Designing a minibinder for a Phyllobacterium DUF1176 protein

A phenylalanine on a helix marks one end of the site considered here, a patch of aromatic, polar and charged residues on the DUF1176 domain-containing protein from Phyllobacterium. A 65-residue minibinder meets this patch mainly through its first two helices. All structures and outcomes here come from computation, and none is measured by experiment.

Target sequence: MNYRHLILSSVTGLALSLTPALAQEAKKPEPPKQETGAKPAAPAVAAPEAPATKEAPVTKEAPAAKEAAEAPNQSVPDYLDDRSTPEQLVKSYYNAINRQEYARAYSYYAEEGHTQAFPQFQAGYENTVSVELRLGKVESEGAAGSTYWSLPLAIESTQKDGKRTVYNGCYRLRLANAAIQGVPFVPLSILDGTLQKFEKPLDQSVPEACEAP

Starting binder: MSESEYQRVGLYSIAAQYRDDPDVVVALAQQIYRYNPDDPDLRRDTREMLEAHGFDADEVLAEYR

Structure prediction before any mutation:
Amino acid sequence: MNYRHLILSSVTGLALSLTPALAQEAKKPEPPKQETGAKPAAPAVAAPEAPATKEAPVTKEAPAAKEAAEAPNQSVPDYLDDRSTPEQLVKSYYNAINRQEYARAYSYYAEEGHTQAFPQFQAGYENTVSVELRLGKVESEGAAGSTYWSLPLAIESTQKDGKRTVYNGCYRLRLANAAIQGVPFVPLSILDGTLQKFEKPLDQSVPEACEAP
Amino acid sequence: MSESEYQRVGLYSIAAQYRDDPDVVVALAQQIYRYNPDDPDLRRDTREMLEAHGFDADEVLAEYR
């Protein structure tokens, strides 16, 4: 492998914005009490359609004087990898982001839930220093041998320039019942997450409900 | 279980899950090296995982030594 296999993609973090999909950031009318049962139309917010980064010839393998990769941010949380509940899974996802462990973060999504290849996923977080999380009330539904959940949440992303932005939305999660799973076993996983910019403080930003799982 | 023991479990499970995704495998290996400068056994296992996936571990891990 030469240096070029580390393709550099300067895409913004999960806290995405900027594309024509920005129309979704215009404001989220507060869903007053969106009774569960409506199907969400996921506007695909996983990562922005940021202008594609040129595949620069890469990196000089950074000289040794540069510290090996960016050190973790200044308040690296203790390691958390807990797939036992939807809340713990999403906490573990953002734990991985806050530790800059992007392969682990990516692994919390079900394969069909990835909307970006890993380099674009990782590049979406390149300017993110930390993410603070708030969770709402999870709802669940069984269907066809699986349990599905919808989980309202809000995050506050802090960028390298000190800018802080609140996003809110919903994640959907799935676990197939163990009795019907084949090989390999698929643990609880995120199917999709839809987040959009929100103009209120974090503690006032968690949606009251999501659409049905 | 120590953090490095958790990362060893993650090394094998994530590498197996994503064995056909070179970008994930490389990022995983670099992350493990960054967090475990004082665990030669885990670092050796990480290098062996990279070689088993067809990478040159010295090249991938050059800035982590």
């Amino acid at each position: 492998m030469n240096y070029r296999h580390l393709i550099l993609s300067s895409v913004t973090g999960l806290a995405l914005s900027l594309t024509p999909a920005l129309a979704q950031e215009a404001k989220k009318p507060e869903p007053p009490k969106q009774e569960t049962g409506a199907k969400p139309a996921a506007p695909a917010v996983a990562a922005p359609e940021a202008p594609a980064t040129k595949e620069a010839p890469v990196t000089k393998e950074a000289p040794a004087a540069k510290e090996a990769a960016e050190a973790p941010n200044q308040s690296v949380p203790d390691y958390l990898d807990d797939r036992s509940t939807p809340e713990q899974l999403v906490k573990s996802y953002y734990n991985a982001i806050n530790r800059q462990e992007y392969a682990r973060a990516y692994s919390y999504y079900a394969e069909e839930g990835h909307t970006q290849a890993f380099p674009q996923f990782q590049a979406g977080y390149e300017n993110t220093v930390s993410v603070e999380l708030r969770l709402g009330k999870v709802e669940s539904e069984g269907a066809a041998g699986s349990t599905y959940w919808s989980l309202p949440l809000a995050i506050e992303s802090t960028q390298k320039d000190g800018k802080r932005t609140v996003y809110n939305g919903c994640y959907r999660l799935r676990l197939a019942n163990a009795a019907i799973q084949g090989v390999p076993f698929v643990p609880l996983s995120i199917l999709d997450g839809t987040l959009q910019k929100f103009e209120k403080p974090l503690d006032q930003s968690v949606p009251e409900a999501c659409e049905a799982p | 279980m120590s953090e490095s023991e958790y990362q060893r479990v993650g090394l094998y499970s994530i590498a197996a899950q994503y064995r056909d995704d070179p970008d994930v495998v490389v990022a995983l290996a670099q992350q493990i090296y960054r967090y475990n400068p004082d665990d030669p056994d885990l670092r050796r296992d990480t290098r062996e995982m990279l070689e088993a996936h067809g990478f040159d571990a010295d090249e991938v891990l050059a800035e982590y030594r």

Each design makes one substitution in the reference, the best binder so far, which at first is the starting sequence.

1. Could D21→I, at a binder loop residue that only grazes target F118, give a tighter hold? Prediction: no, a looser hold. The isoleucine finds no lasting partner, the binder shifts, and its Y18 loses a hydrogen bond to target H114 while its Y35 leaves target P72. Aspartate often suits turns, so the cost may lie in the shape of the loop.

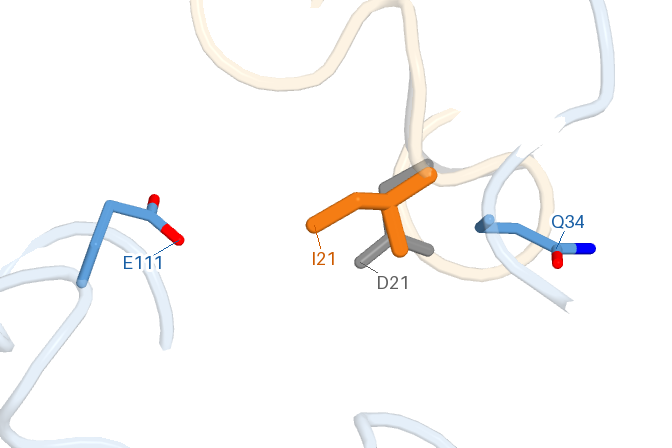
D21→I, with the old side chain in gray, the new one in orange, and target Q34 and E111 in blue. These views use one predicted model apiece and draw its polar contacts as dashes; only those that persist from model to model count as bonds in the text.

2. Should A27→L, where the binder's second helix rests on target F118, bind worse than the reference? Prediction: yes, far worse. The binder can no longer be placed reliably on the target. Alanine lets a helix come very close to an aromatic ring, and leucine probably needs more room than this spot offers.

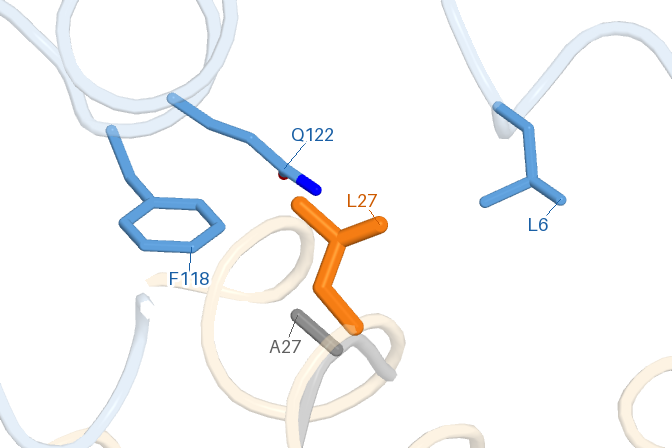
A27→L, shown with target L6, F118 and Q122.

3. Will Q17→R, at a first-helix position that just brushes target S107, let the binder engage more strongly? Prediction: yes, more strongly. Arginine donates hydrogen bonds to the backbone of target S107 and Y109 and forms a salt bridge with E111. Its reach and positive charge seem to outweigh what the accompanying shift costs: binder Y18's bond to the target Y106 backbone and binder Y35's contact with target P72. This design becomes the reference.

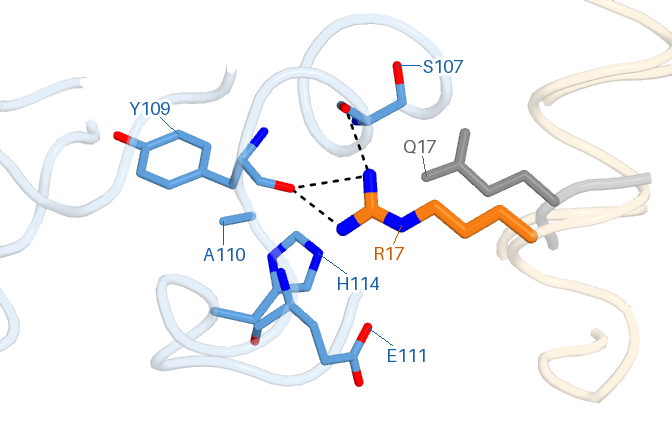
Q17→R, shown with target S107, Y109, A110, E111 and H114.

4. Could Y18→I tighten the hold, replacing a first-helix tyrosine that lies against target Y106 and S107 and hydrogen-bonds to H114? Prediction: no, a much looser hold. No dependable bound arrangement emerges. Isoleucine is hydrophobic but has neither the flat ring nor the hydroxyl, so it probably sacrifices both the packing and the hydrogen bond.

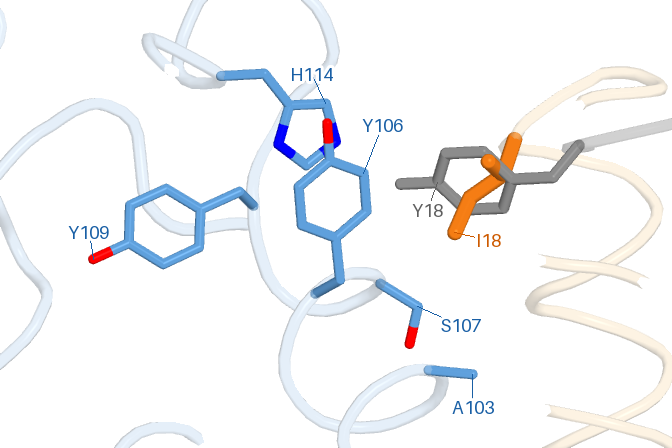
Y18→I, shown with target A103, Y106, S107, Y109 and H114.

5. Should A27→S, which adds a hydroxyl to the second-helix alanine facing target F118, weaken binding? Prediction: yes, by a wide margin. The binder's position on the target becomes uncertain. Serine is small, so bulk alone is an unlikely explanation. Its hydroxyl may be costly to bury against the ring, and it also favors a helix less than alanine does.

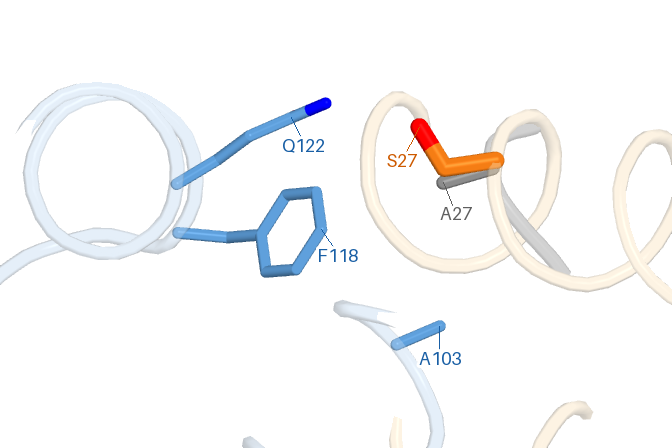
A27→S, shown with target A103, F118 and Q122.

6. Will I32→Y, at a second-helix position with no consistent target contact, strengthen engagement? Prediction: yes, it is stronger. The tyrosine hydrogen-bonds to target Y79 and leans on E101. As the binder resettles, its Q31 gains packing with target Y102 and bonds to the backbone of Y102 and A103, although its Y35 leaves target R99. The longer, polar-tipped side chain appears to span a gap that isoleucine cannot. Y32 joins R17 in the reference.

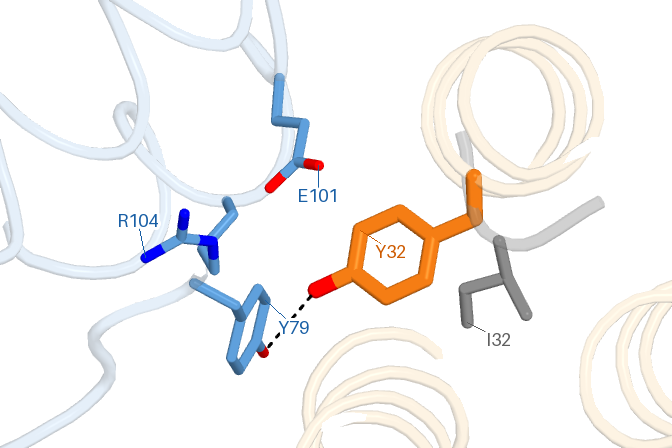
I32→Y, shown with target Y79, E101 and R104.

7. Binder Q31, on the second helix, now touches target E101 and Y102 and hydrogen-bonds to Q122 and the backbone of Y102 and A103. Could Q31→E give a tighter hold? Prediction: no, a far looser one. Glutamate forms a salt bridge with target R104 but sits close to the negative E101, and the glutamine's hydrogen bonds are gone. The binder moves, gaining some contacts but pulling its E3 and Q7 off target Y79. The new charge pair evidently does not repay these losses.

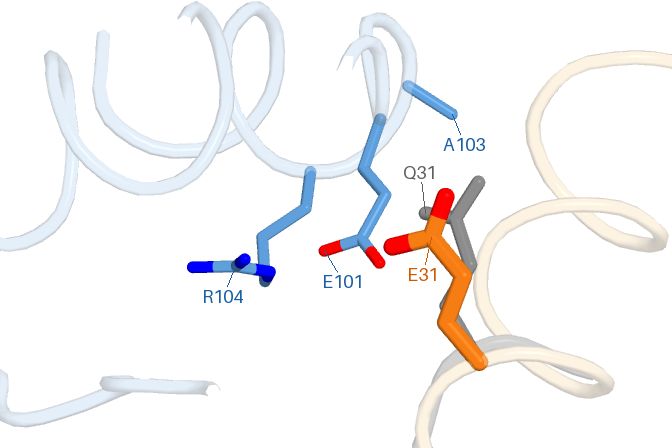
Q31→E, shown with target E101, A103 and R104.

8. Binder E3, early in the first helix, rests on target Y79 and forms a salt bridge with R99, though it lies near the like-charged D78. Should E3→V bind worse than the reference? Prediction: yes, much worse. No reliable complex is obtained. Valine removes any repulsion from target D78, but losing glutamate's length and its attraction to R99 plausibly matters more.

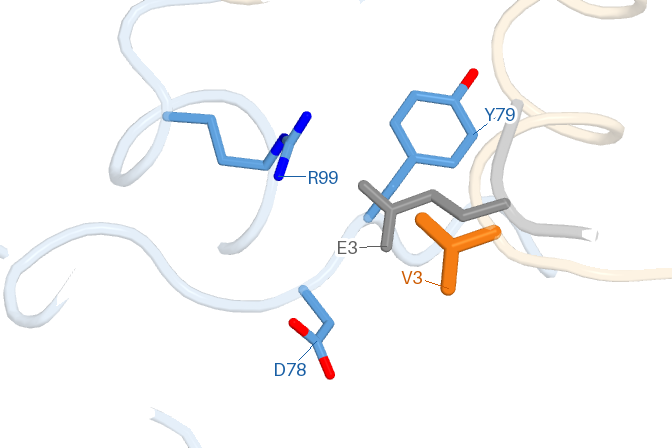
E3→V, shown with target D78, Y79 and R99.

9. Will Y6→Q, replacing a first-helix ring that lies against target Y79, let the binder engage more strongly? Prediction: yes, more strongly. Glutamine keeps the Y79 contact, while a shift returns binder Y35 to target R99 and takes binder R17 away from the positive target R83. A slimmer side chain may let the whole binder seat better. Q6 is carried forward with R17 and Y32.

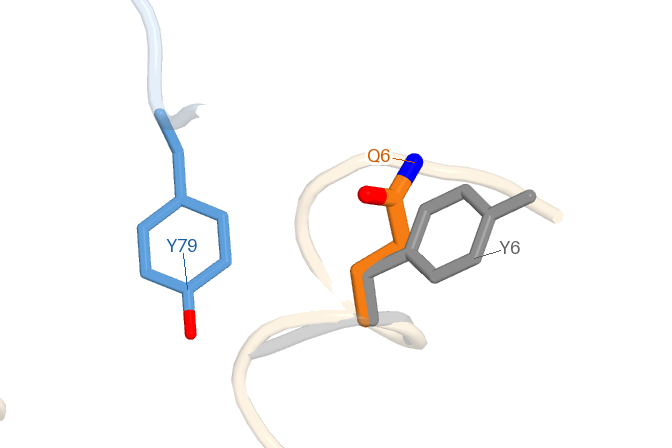
Y6→Q, shown with target Y79.

10. Could Y32→W tighten the hold, where the binder's tyrosine now touches target Y79 and R104 and hydrogen-bonds to Y79? Prediction: no, the hold loosens. Tryptophan lies against target Y79, E101 and R104, but the hydrogen bond disappears and binder R17 again approaches target R83. Since tyrosine fares better than both isoleucine and tryptophan, its hydroxyl probably counts for more than hydrophobic surface does.

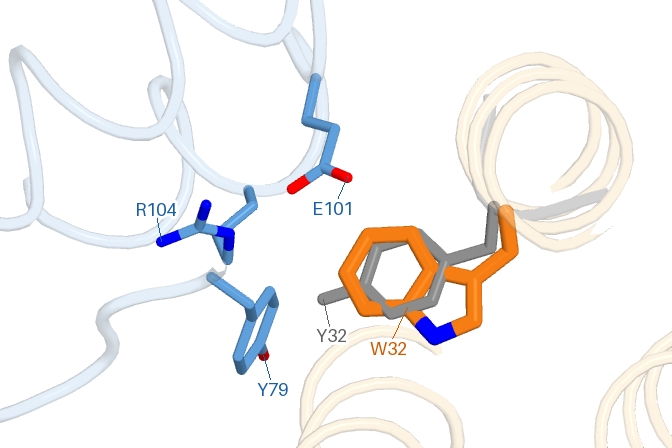
Y32→W, shown with target Y79, E101 and R104.

11. Should D56→G, in a binder loop with no lasting target contact, bind worse than the reference? Prediction: no, about the same. Glycine makes no steady contact either, although the binder's placement changes. The loop apparently tolerates losing a charge and gaining flexibility, and the reference keeps D56.

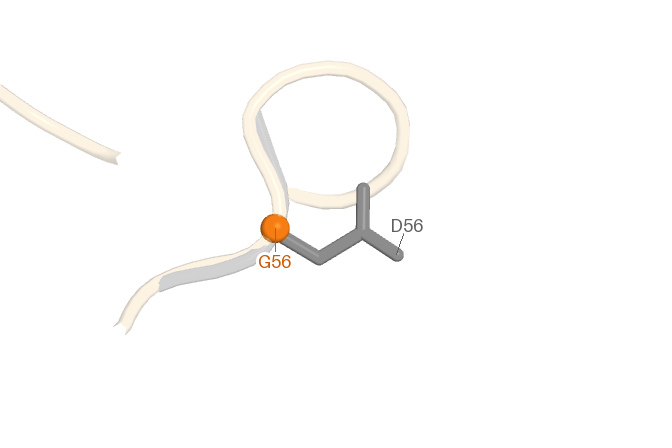
D56→G, with no target residue near enough to be drawn.

12. Will V60→I, at a fourth-helix position that has no regular partner on the target, strengthen engagement? Prediction: no, it is about as strong. The binder shifts, but isoleucine also stays out of steady contact. One added carbon in a similar branched side chain probably matters little here, and V60 stays.

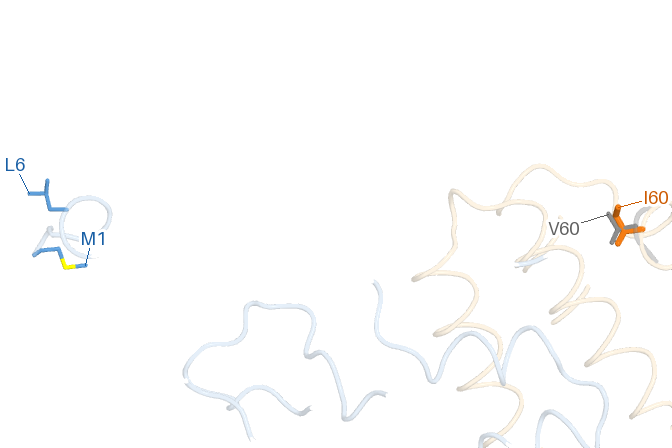
V60→I, shown with target M1 and L6.

13. With Q6 in the reference, binder Q31 still touches target E101 and Y102 and bonds to Q122 and the Y102 and A103 backbone. Could Q31→E give a tighter hold in this setting? Prediction: no, a looser hold. This time glutamate keeps the backbone bonds and also touches target A103, but loses the bond to Q122. Binder Q6 leaves target Y79, and binder Y32 leaves target R104. Both glutamate designs suggest that this spot prefers a neutral amide, which can donate hydrogen bonds as well as accept them.

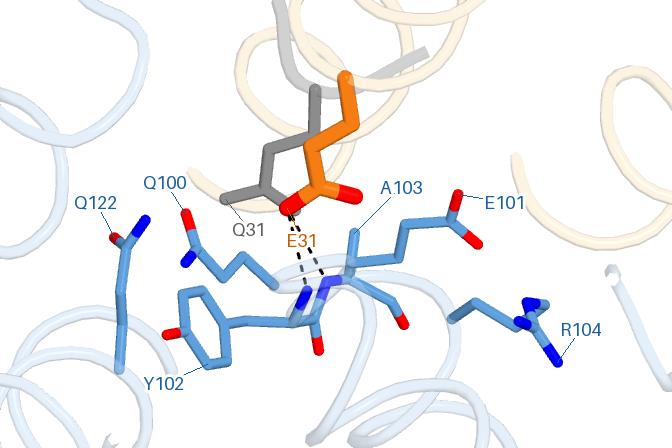
Q31→E, shown with target Q100, E101, Y102, A103, R104 and Q122.

14. Should V26→I, at a second-helix residue without a stable target contact, weaken binding? Prediction: no, it stays about level with the reference. The binder adjusts its position, and isoleucine picks up no lasting partner. Although it neighbors binder A27, this side chain probably points away from the closely fitted face of the helix. The reference is unchanged.

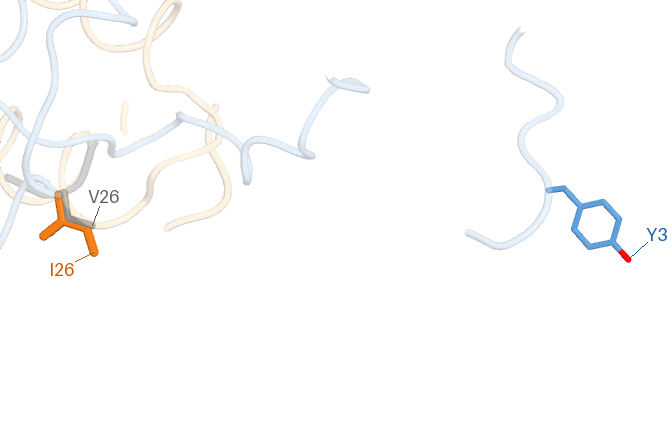
V26→I, shown with target Y3.

15. Will L28→M, where the second helix sits on target A103, let the binder engage more strongly? Prediction: no, far less strongly. Methionine still reaches A103, but the binder moves, its R17 loses the salt bridge to target E111, and its Y32 loses packing with target Y79 and R104. Leucine's branched shape may set a spacing on which those other contacts depend.

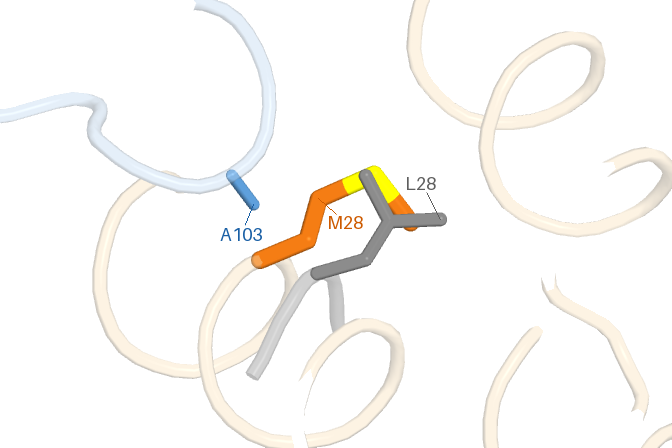
L28→M, shown with target A103.

16. Could Q6→L, at the first-helix glutamine touching target Y79, give a tighter hold? Prediction: no, the hold stays similar. Leucine meets the same ring, with some movement of the binder. That polar and nonpolar side chains do about equally well suggests that the advantage over tyrosine comes from size or shape. The reference retains Q6.

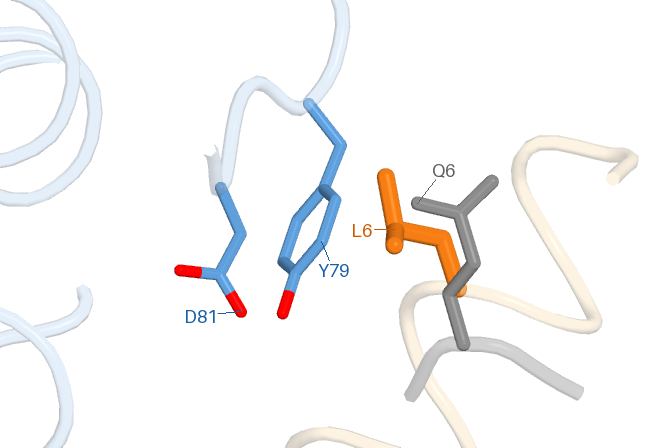
Q6→L, shown with target Y79 and D81.

17. Binder A27 still rests on target F118. With Q6 and Y32 now present, should A27→S bind worse than the reference? Prediction: yes, far worse. Serine stays against F118, but the binder shifts, its Q31 loses packing with target Y102 and the bond to Q122, and its Y32 leaves target R104. A polar group at this close contact seems to unsettle interactions farther along the helix.

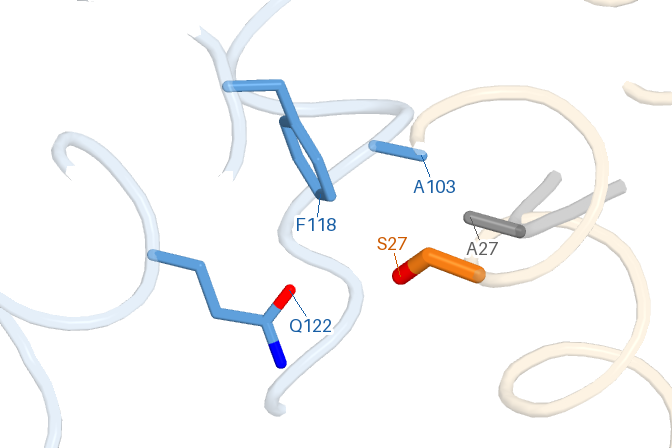
A27→S, shown beside target A103, F118 and Q122.

The best design overall is design 9, which carries Y6→Q/Q17→R/I32→Y. It has a confidently modelled interface and is predicted to bind far better than the starting binder.

Final binder: MSESEQQRVGLYSIAARYRDDPDVVVALAQQYYRYNPDDPDLRRDTREMLEAHGFDADEVLAEYR

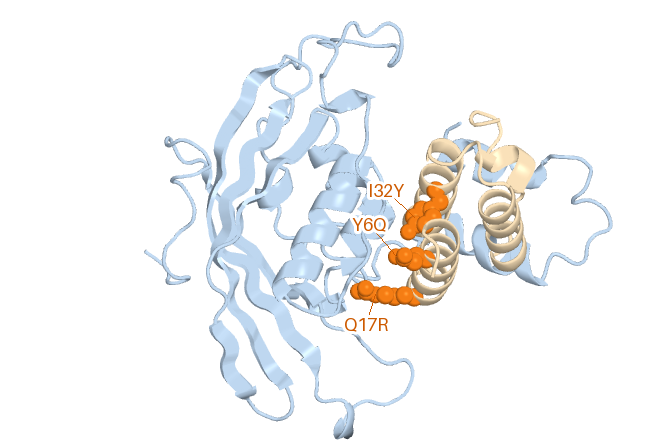
The final complex, with the target in pale blue, the binder in pale orange, and the side chains that differ from the start as orange spheres.

On the binder's first helix, the predictions favor arginine at 17, reaching target E111 and the backbone of S107 and Y109, and tyrosine at 18, lying against target Y106 and bonding to H114. Beside target Y79, they favor glutamate over valine at binder position 3, and a medium-sized side chain such as glutamine or leucine over tyrosine at 6.

On the second helix, they favor alanine at 27 against target F118, leucine at 28 against target A103, glutamine at 31 for bonds to the target backbone and Q122, and tyrosine at 32 for its bond to target Y79. The substitutions tried at binder positions 26, 56 and 60 make little predicted difference, whereas aspartate is preferred to isoleucine at loop position 21 despite its slight contact. The changes to avoid on the binder's contact face, by these predictions, are added bulk or polarity at 27, methionine at 28, a negative charge at 31, tryptophan at 32, and short, branched hydrophobic side chains at 3 and 18.